Designing a Minibinder for a Phage Connector Protein

How does a small protein hold on to a helical surface where oily side chains lie among amides and acids? It has to cover the nonpolar groups closely, while any polar group it takes out of water needs a new partner. That is the problem posed by our target, a phage gp6-like head-tail connector protein from bacteria.

Target sequence: MDELLKEFKARMKIYHSSEDDNLKMILAASKEEIQSLVGMFDLTEYPRGKELIFERGRYAYNDQLEYFYPNFQESILNISIDLMSAGEDNGN

Starting binder: SPQRLRELIEFYERLARQHQGNLDKLGVTERELAEANAAIAAGPTGKLKRRRSFLENLRDFIRKLIGIYEELMADTTRKIEAEIAQ

This is the structural model for those sequences.
Amino acid sequence: MDELLKEFKARMKIYHSSEDDNLKMILAASKEEIQSLVGMFDLTEYPRGKELIFERGRYAYNDQLEYFYPNFQESILNISIDLMSAGEDNGN
Amino acid sequence: SPQRLRELIEFYERLARQHQGNLDKLGVTERELAEANAAIAAGPTGKLKRRRSFLENLRDFIRKLIGIYEELMADTTRKIEAEIAQ
């Protein structure tokens, strides 16, 4: 979490620590919701999924979360399909 | 404000268009799943079973997305109603 928060703050260009507890809560909710929606993935091995977590977090931080889903609908769909296909490559 | 109301209505219309697109995708997916099931019944293969599994997962995902859009549209409707009441 602390490494994810540092990366998120750098991306957001937030250079103070006064909102760190709020930002951690936003990131935790974003990670849980994205992985529940598209499937589990390793953040270090799947940058596209991590980007989706960060973008949902950015929208939540800016009080615009309702716009995240329609703006990222195609990305969410494509990532979910990628994760489904990766799980099937080992079998029949 | 009239501007806020217009913005909410435009957002609702965007949500409704994407929601209809998701419903259309679900319909196509369910048809393809029925075809895969019929093909498996006629002559099961590993390839057909993998296609069925993929389609079942896709159907389940699209259903989740449909639920999200239903909640967003309900929330937006409540905002529109609140704006009109002012």
């Amino acid at each position: 979490m602390d490494e994810l928060l540092k990366e998120f703050k750098a991306r957001m260009k937030i250079y103070h620590s006064s909102e760190d507890d709020n930002l951690k809560m936003i990131l935790a909710a974003s990670k849980e919701e994205i992985q529940s929606l598209v499937g589990m993935f390793d953040l270090t091995e799947y940058p596209r999924g991590k980007e989706l977590i960060f973008e949902r977090g950015r929208y939540a931080y800016n009080d615009q979360l309702e716009y995240f889903y329609p703006n990222f609908q195609e990305s969410i769909l494509n990532i979910s399909i990628d994760l489904m296909s990766a799980g099937e490559d080992n079998g029949n | 404000s009239p501007q806020r109301l217009r913005e909410l209505i435009e957002f609702y219309e965007r949500l409704a268009r994407q929601h209809q697109g998701n419903l259309d995708k679900l319909g196509v997916t369910e048809r393809e799943l029925a075809e895969a099931n019929a093909a498996i019944a006629a002559g099961p293969t590993g390839k057909l079973k993998r296609r069925r599994s993929f389609l079942e997962n896709l159907r389940d995902f699209i259903r989740k997305l449909i639920g999200i859009y239903e909640e967003l549209m309900a929330d937006t409707t409540r905002k529109i109603e609140a704006e009109i009441a002012q």

Nothing here is measured: all structures and outcomes are computed predictions.

The starting binder meets the target with two helices. Helix 1 lies mainly around target P70, N71 and Q73, while helix 2 covers target L37, L77 and M84 and reaches target E66. Each trial makes one mutation in the best design so far, which we call the template. Mutations are always in the binder, and both chains start with a Y69, so watch which is meant.

Binder K64, on helix 2, hydrogen-bonds to the backbone of target S36. Where does K64→S stand relative to the template?

Prediction: Behind it. The variant has no reliable placement on the target, so we can only infer that serine is too short to reach across. K64 stays.

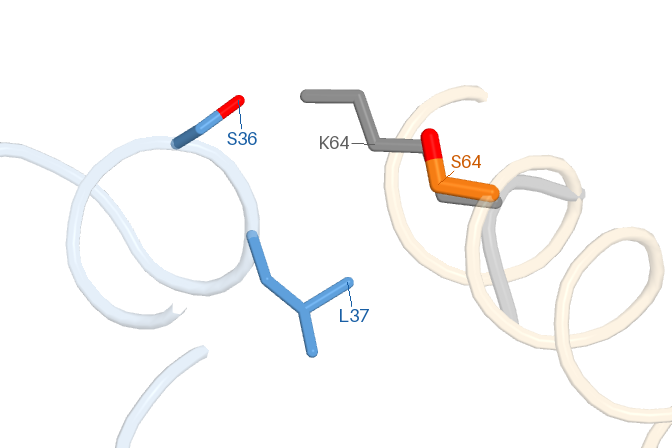
K64→S beside target S36 and L37, with the old side chain gray, the new one orange and the target's residues blue. The close-ups each come from a single predicted structure, whose polar contacts are dashed; a bond that most other predictions lack is treated as absent in the text.

Binder L58, also on helix 2, rests against target M84. Does L58→Q make binding worse?

Prediction: Yes, far worse. No dependable complex emerges. A polar amide is probably a poor substitute for leucine next to a greasy methionine.

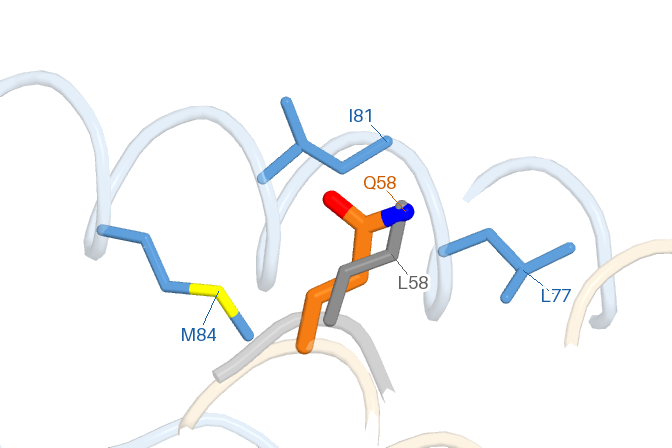
L58→Q with target L77, I81 and M84.

On helix 1, binder R14 lies against target P70 and hydrogen-bonds both to its backbone and to target N71. Which way does R14→S move binding?

Prediction: Sharply downward. The bound arrangement becomes uncertain, plausibly because serine can supply neither arginine's long stem nor its far-reaching hydrogen-bond donors.

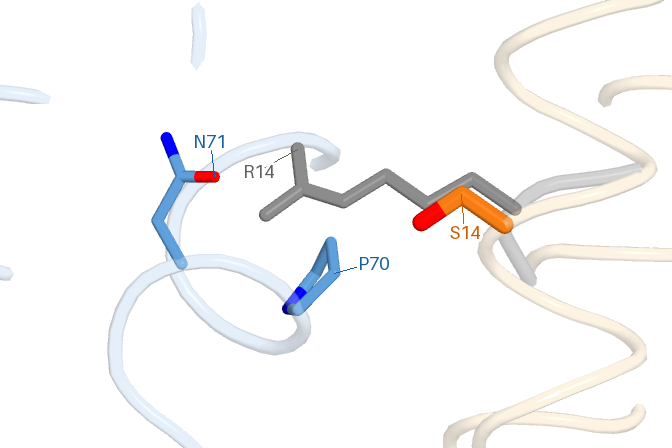
R14→S with target P70 and N71.

Binder R50, early in helix 2, hydrogen-bonds to the backbone of target N92, the loop residue that ends the chain shown. How does the R50→N variant bind compared with the template?

Prediction: More tightly, and it becomes the template. N50 only grazes target E88. Elsewhere, binder Q18 gains contact with target Q73, binder Y69 exchanges packing against Q73 for a hydrogen bond, and binder F54 leaves target I81. A bond to a chain end may be worth little, but these contacts do not clearly explain the gain.

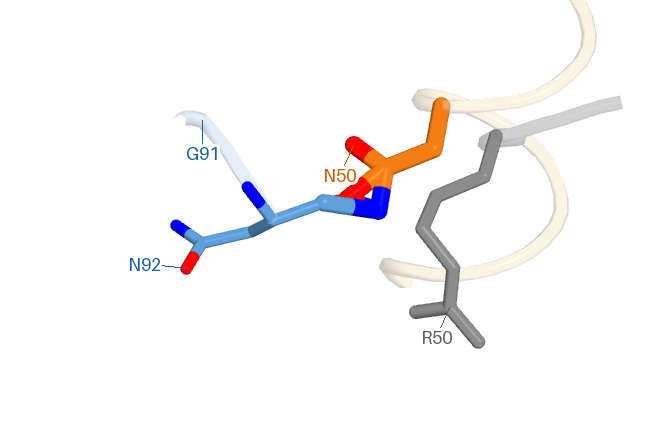
R50→N with target G91 and N92.

Binder F11, on helix 1, nestles against target E66, Y67 and P70. Should we expect F11→Y to boost binding?

Prediction: No, expect a steep decline. Y11 still touches target E66 and Y67 and adds a hydrogen bond to the E66 backbone, but it loses P70, and binder K79 loses its salt bridge to E66. Accommodating the hydroxyl seems to cost more than the new bond repays.

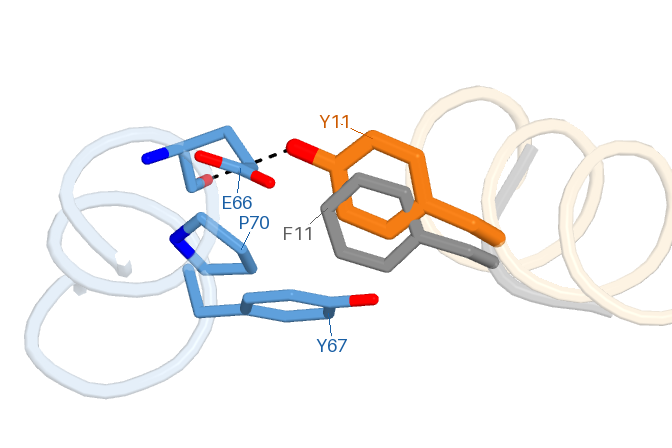
F11→Y with target E66, Y67 and P70.

Further along helix 1, binder N22 hydrogen-bonds to target Q73. Where does N22→Y place the design?

Prediction: Far behind the template. With no trustworthy pose to inspect, a reasonable guess is that the bulky ring cannot fit where a small amide pairs with glutamine.

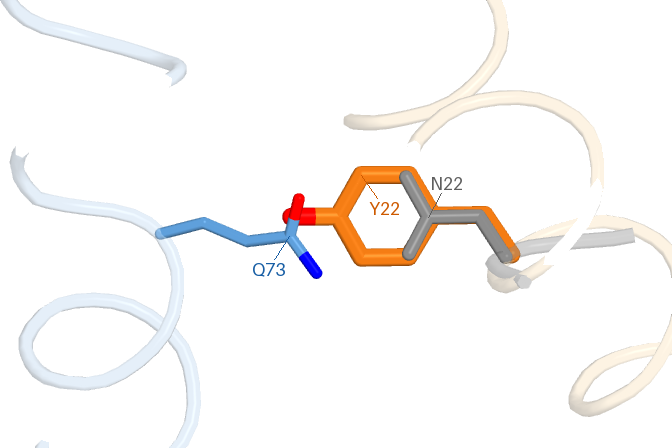
N22→Y, laid onto the earlier design's pose, with target Q73.

Binder F54, on helix 2, leans on target M84. Is the F54→L variant a worse binder than the template?

Prediction: Yes, much worse. Its position on the target is unresolved. Leucine is nonpolar too, so what is missing may be the broad aromatic face, a common partner for methionine.

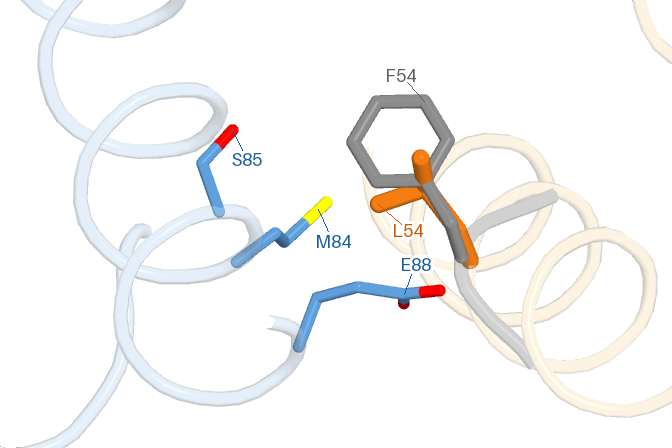
F54→L with target M84, S85 and E88.

Return to binder L58, still in contact with target M84. In which direction does binding go with L58→I?

Prediction: A long way down. I58 also touches target M84, so the contacts do not explain the loss. Since both a polar replacement and an isomer fare badly, leucine's particular shape probably matters, and isoleucine's branch near the backbone may suit the helix less well.

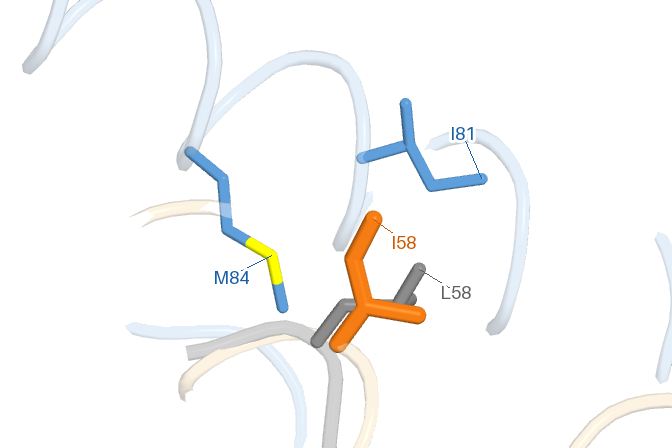
L58→I with target I81 and M84.

The binder's Y69, on helix 2, now hydrogen-bonds to target Q73. How does the Y69→H variant compare with the template?

Prediction: It binds far more weakly. No convincing docking arrangement appears. Histidine's smaller, more polar ring may cover this patch poorly.

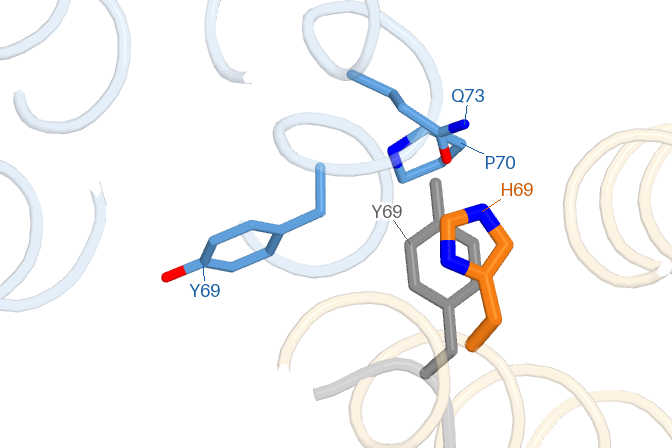
Binder Y69→H with the target's Y69, P70 and Q73.

Binder K64 retains its hydrogen bond to the backbone of target S36. Is K64→L likely to strengthen binding?

Prediction: No, expect a large drop. The complex is too uncertain to show new contacts. Like serine, leucine lacks lysine's reach, and its forked end may fit awkwardly.

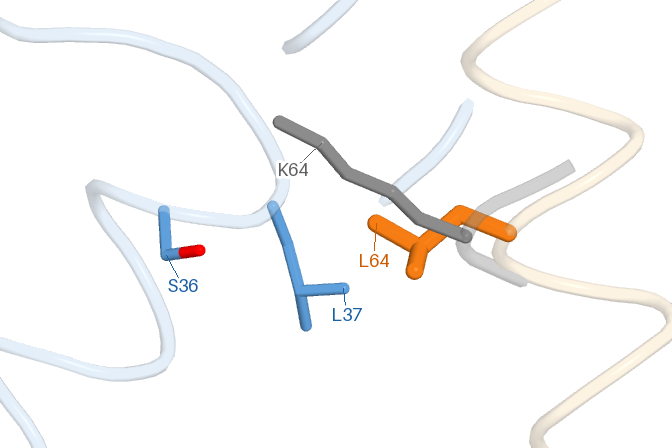
K64→L with target S36 and L37.

Binder N57, on helix 2, touches target M84. Where does N57→R stand against the template?

Prediction: Ahead, so R57 is carried forward with N50. Arginine keeps the contact with target M84 and forms a salt bridge to target E88. It appears to suit a boundary between oily and acidic surface, offering a hydrocarbon stem to one and a positive tip to the other.

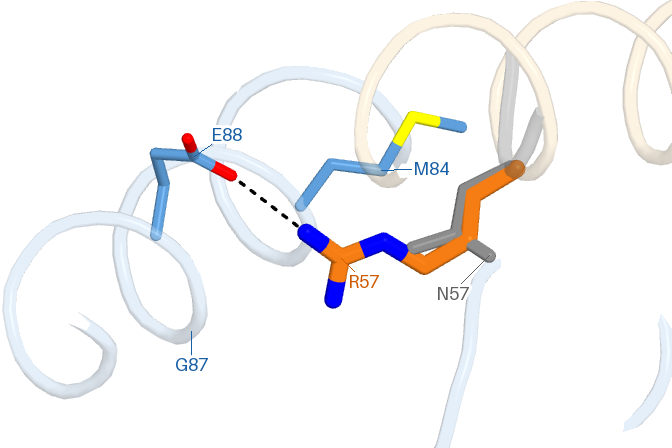
N57→R with target M84, G87 and E88.

Now take that R57, spanning target M84 and E88. Does R57→Y leave us with a poorer binder?

Prediction: Yes, by a wide margin. The variant finds no well-defined seat. Tyrosine cannot form the salt bridge, and its rigid ring may crowd a spot that accepts small asparagine or flexible arginine. R57 stays.

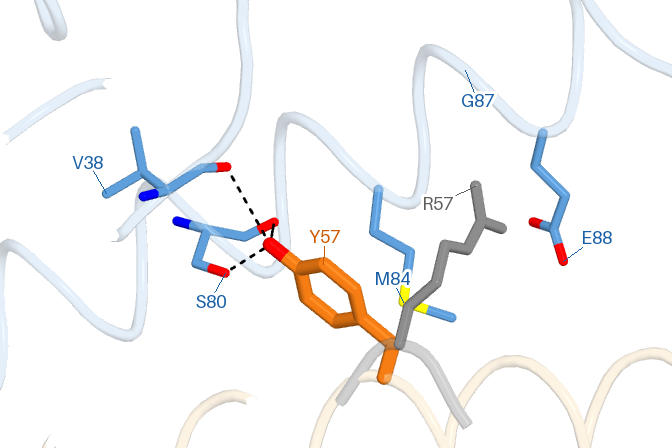
R57→Y with target V38, S80, M84, G87 and E88.

Consider again the binder's Y69 and its hydrogen bond to target Q73. Which way does binding shift with Y69→F?

Prediction: Upward, and F69 joins the template. The ring packs against target P70 and Q73, while binder Q18 switches from packing against Q73 to hydrogen-bonding with it. Taken with histidine's result, this suggests that a nonpolar ring serves better here than a hydrogen-bonding one.

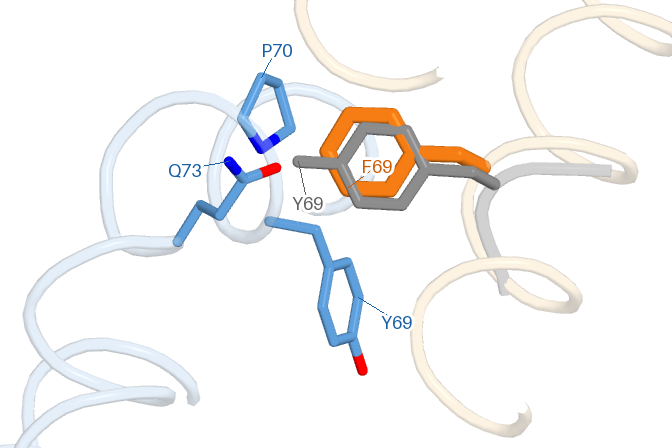
Binder Y69→F with the target's Y69, P70 and Q73.

In this template, binder K64 touches target L37 as well as bonding to the backbone of target S36. How tightly does the K64→R variant bind?

Prediction: About as tightly as the template, which is kept. Arginine preserves both contacts and adds another hydrogen bond to target S36, to no evident benefit. A long, flexible side chain may be all this position needs.

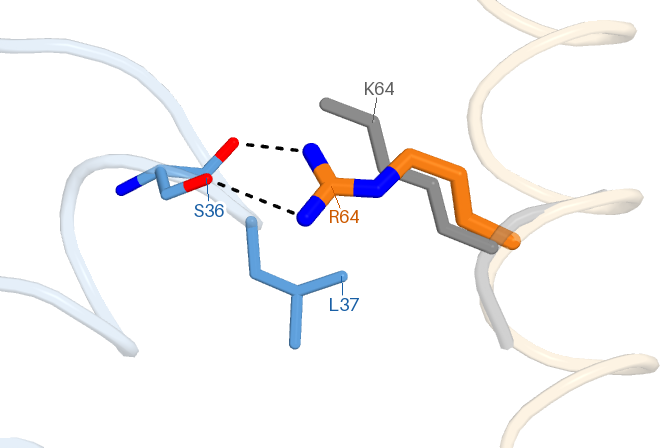
K64→R with target S36 and L37.

Binder F61, in the middle of helix 2, presses on target L37, I76, L77, S80 and M84. Should we expect a boost from F61→L?

Prediction: Yes, a boost is likely, and L61 enters the template. Leucine touches only target L37 and L77, but binder F54 regains target I81, binder L65 meets target L77, and binder L72 picks up target Y69. Meanwhile binder Q18 loses its bond to target Q73, and binder L58 leaves target M84. Perhaps the smaller side chain lets the helix as a whole settle more snugly.

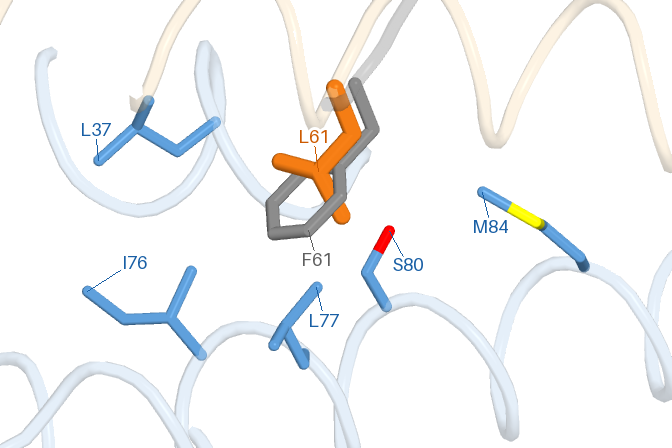
F61→L with target L37, I76, L77, S80 and M84.

Binder N50 now just brushes target E88 and N92. Where does N50→K fall relative to the template?

Prediction: Level with it, so N50 remains. Lysine lies against target N92, again suggesting that contact with this chain end earns little.

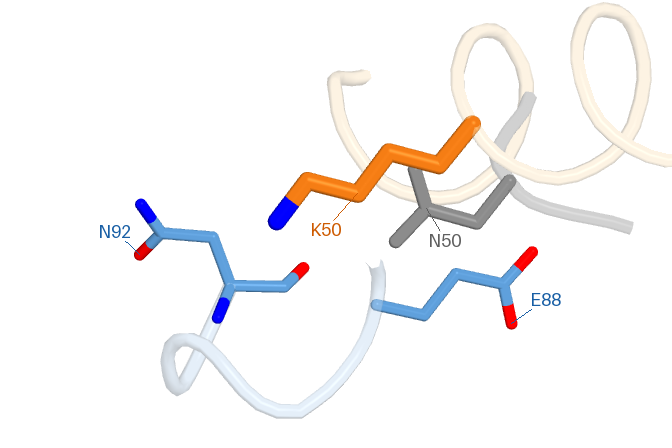
N50→K with target E88 and N92.

Late in helix 2, binder K79 forms a salt bridge with target E66. Is binding worse with K79→R?

Prediction: No, the two are comparable, and K79 is kept. Arginine makes the same bridge, so either positive group seems to serve.

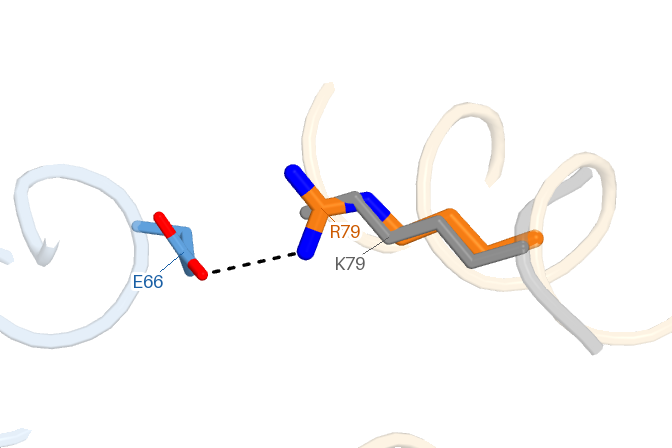
K79→R with target E66.

Binder Q18, on helix 1, sits against target P70 and hydrogen-bonds to its backbone. In which direction, if any, does Q18→L change binding?

Prediction: Neither way appreciably, and Q18 stays. Leucine gives up the bond but still covers target P70. The packing may be the useful part, or better nonpolar contact may offset the loss.

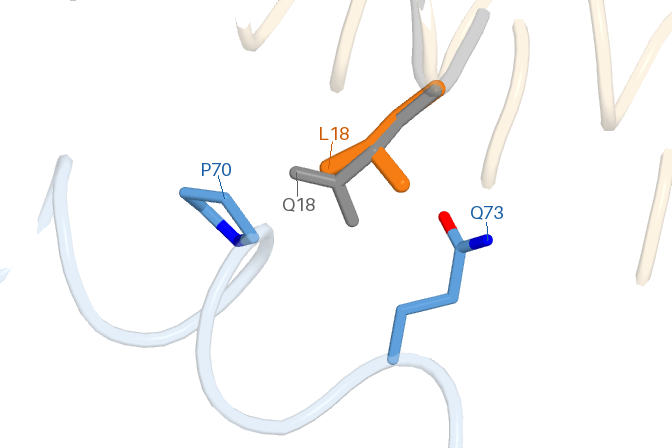
Q18→L with target P70 and Q73.

Binder K64 still bonds to the backbone of target S36 and lies along target L37. How does the K64→M variant bind by comparison?

Prediction: Much as the template does, so K64 remains. Methionine keeps the contact with target L37 without the hydrogen bond, and binder R57 gains a bond to the backbone of target M84. That gain could compensate, and the template has changed along the way, but the variants at 64 together point to length and flexibility more than charge.

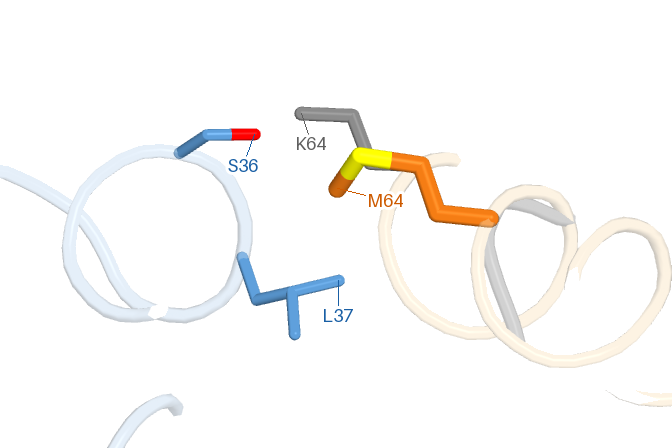
K64→M with target S36 and L37.

The best design overall carries R50→N, N57→R, F61→L and Y69→F. It is predicted to bind far better than the starting design, with a confidently modelled interface.

Final binder: SPQRLRELIEFYERLARQHQGNLDKLGVTERELAEANAAIAAGPTGKLKNRRSFLERLRDLIRKLIGIFEELMADTTRKIEAEIAQ

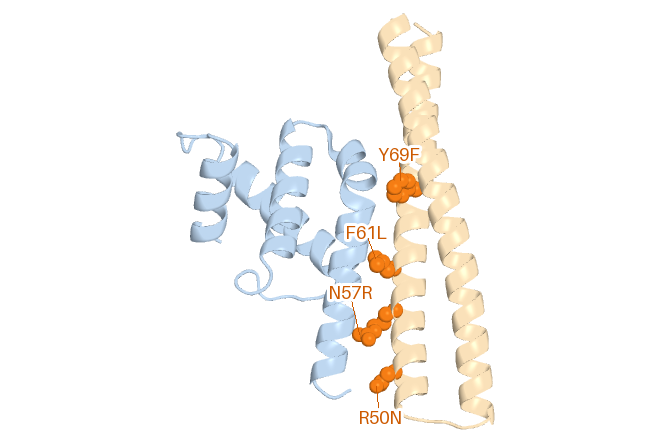
The whole final complex, with the target pale blue, the binder pale orange and the side chains that differ from the start shown as orange spheres.

What, then, does this target want from a binder? Around target P70, N71 and Q73, the predictions favor phenylalanine at binder positions 11 and 69, together with the hydrogen-bonding R14 and N22. Binder position 18 accepts either glutamine or leucine against the proline.

Across target L37, L77, I81 and M84, they favor nonpolar side chains of particular shapes: an aromatic ring at binder 54, leucine rather than phenylalanine at 61, and leucine at 58, although 58 is tested only before it loses its contact with the target. Binder L15, K25, L65, I68 and L72 also pack into the final interface, but no trial probes them.

At the edges, the predictions favor arginine at binder 57, which still touches target M84 in the final model, though its salt bridge to target E88 is no longer seen. Binder 64 does best with a long, flexible side chain such as lysine, arginine or methionine. Either lysine or arginine at 79 pairs with target E66, and 50 does well with asparagine or lysine.

The predictions argue against hydroxyls on the rings at binder 11 and 69, histidine at 69, glutamine or isoleucine at 58, tyrosine at 22 or 57, and shorter side chains at 14 or 64. Above all, they favor a close fit over added bulk or an extra hydrogen bond that disturbs the packing around it.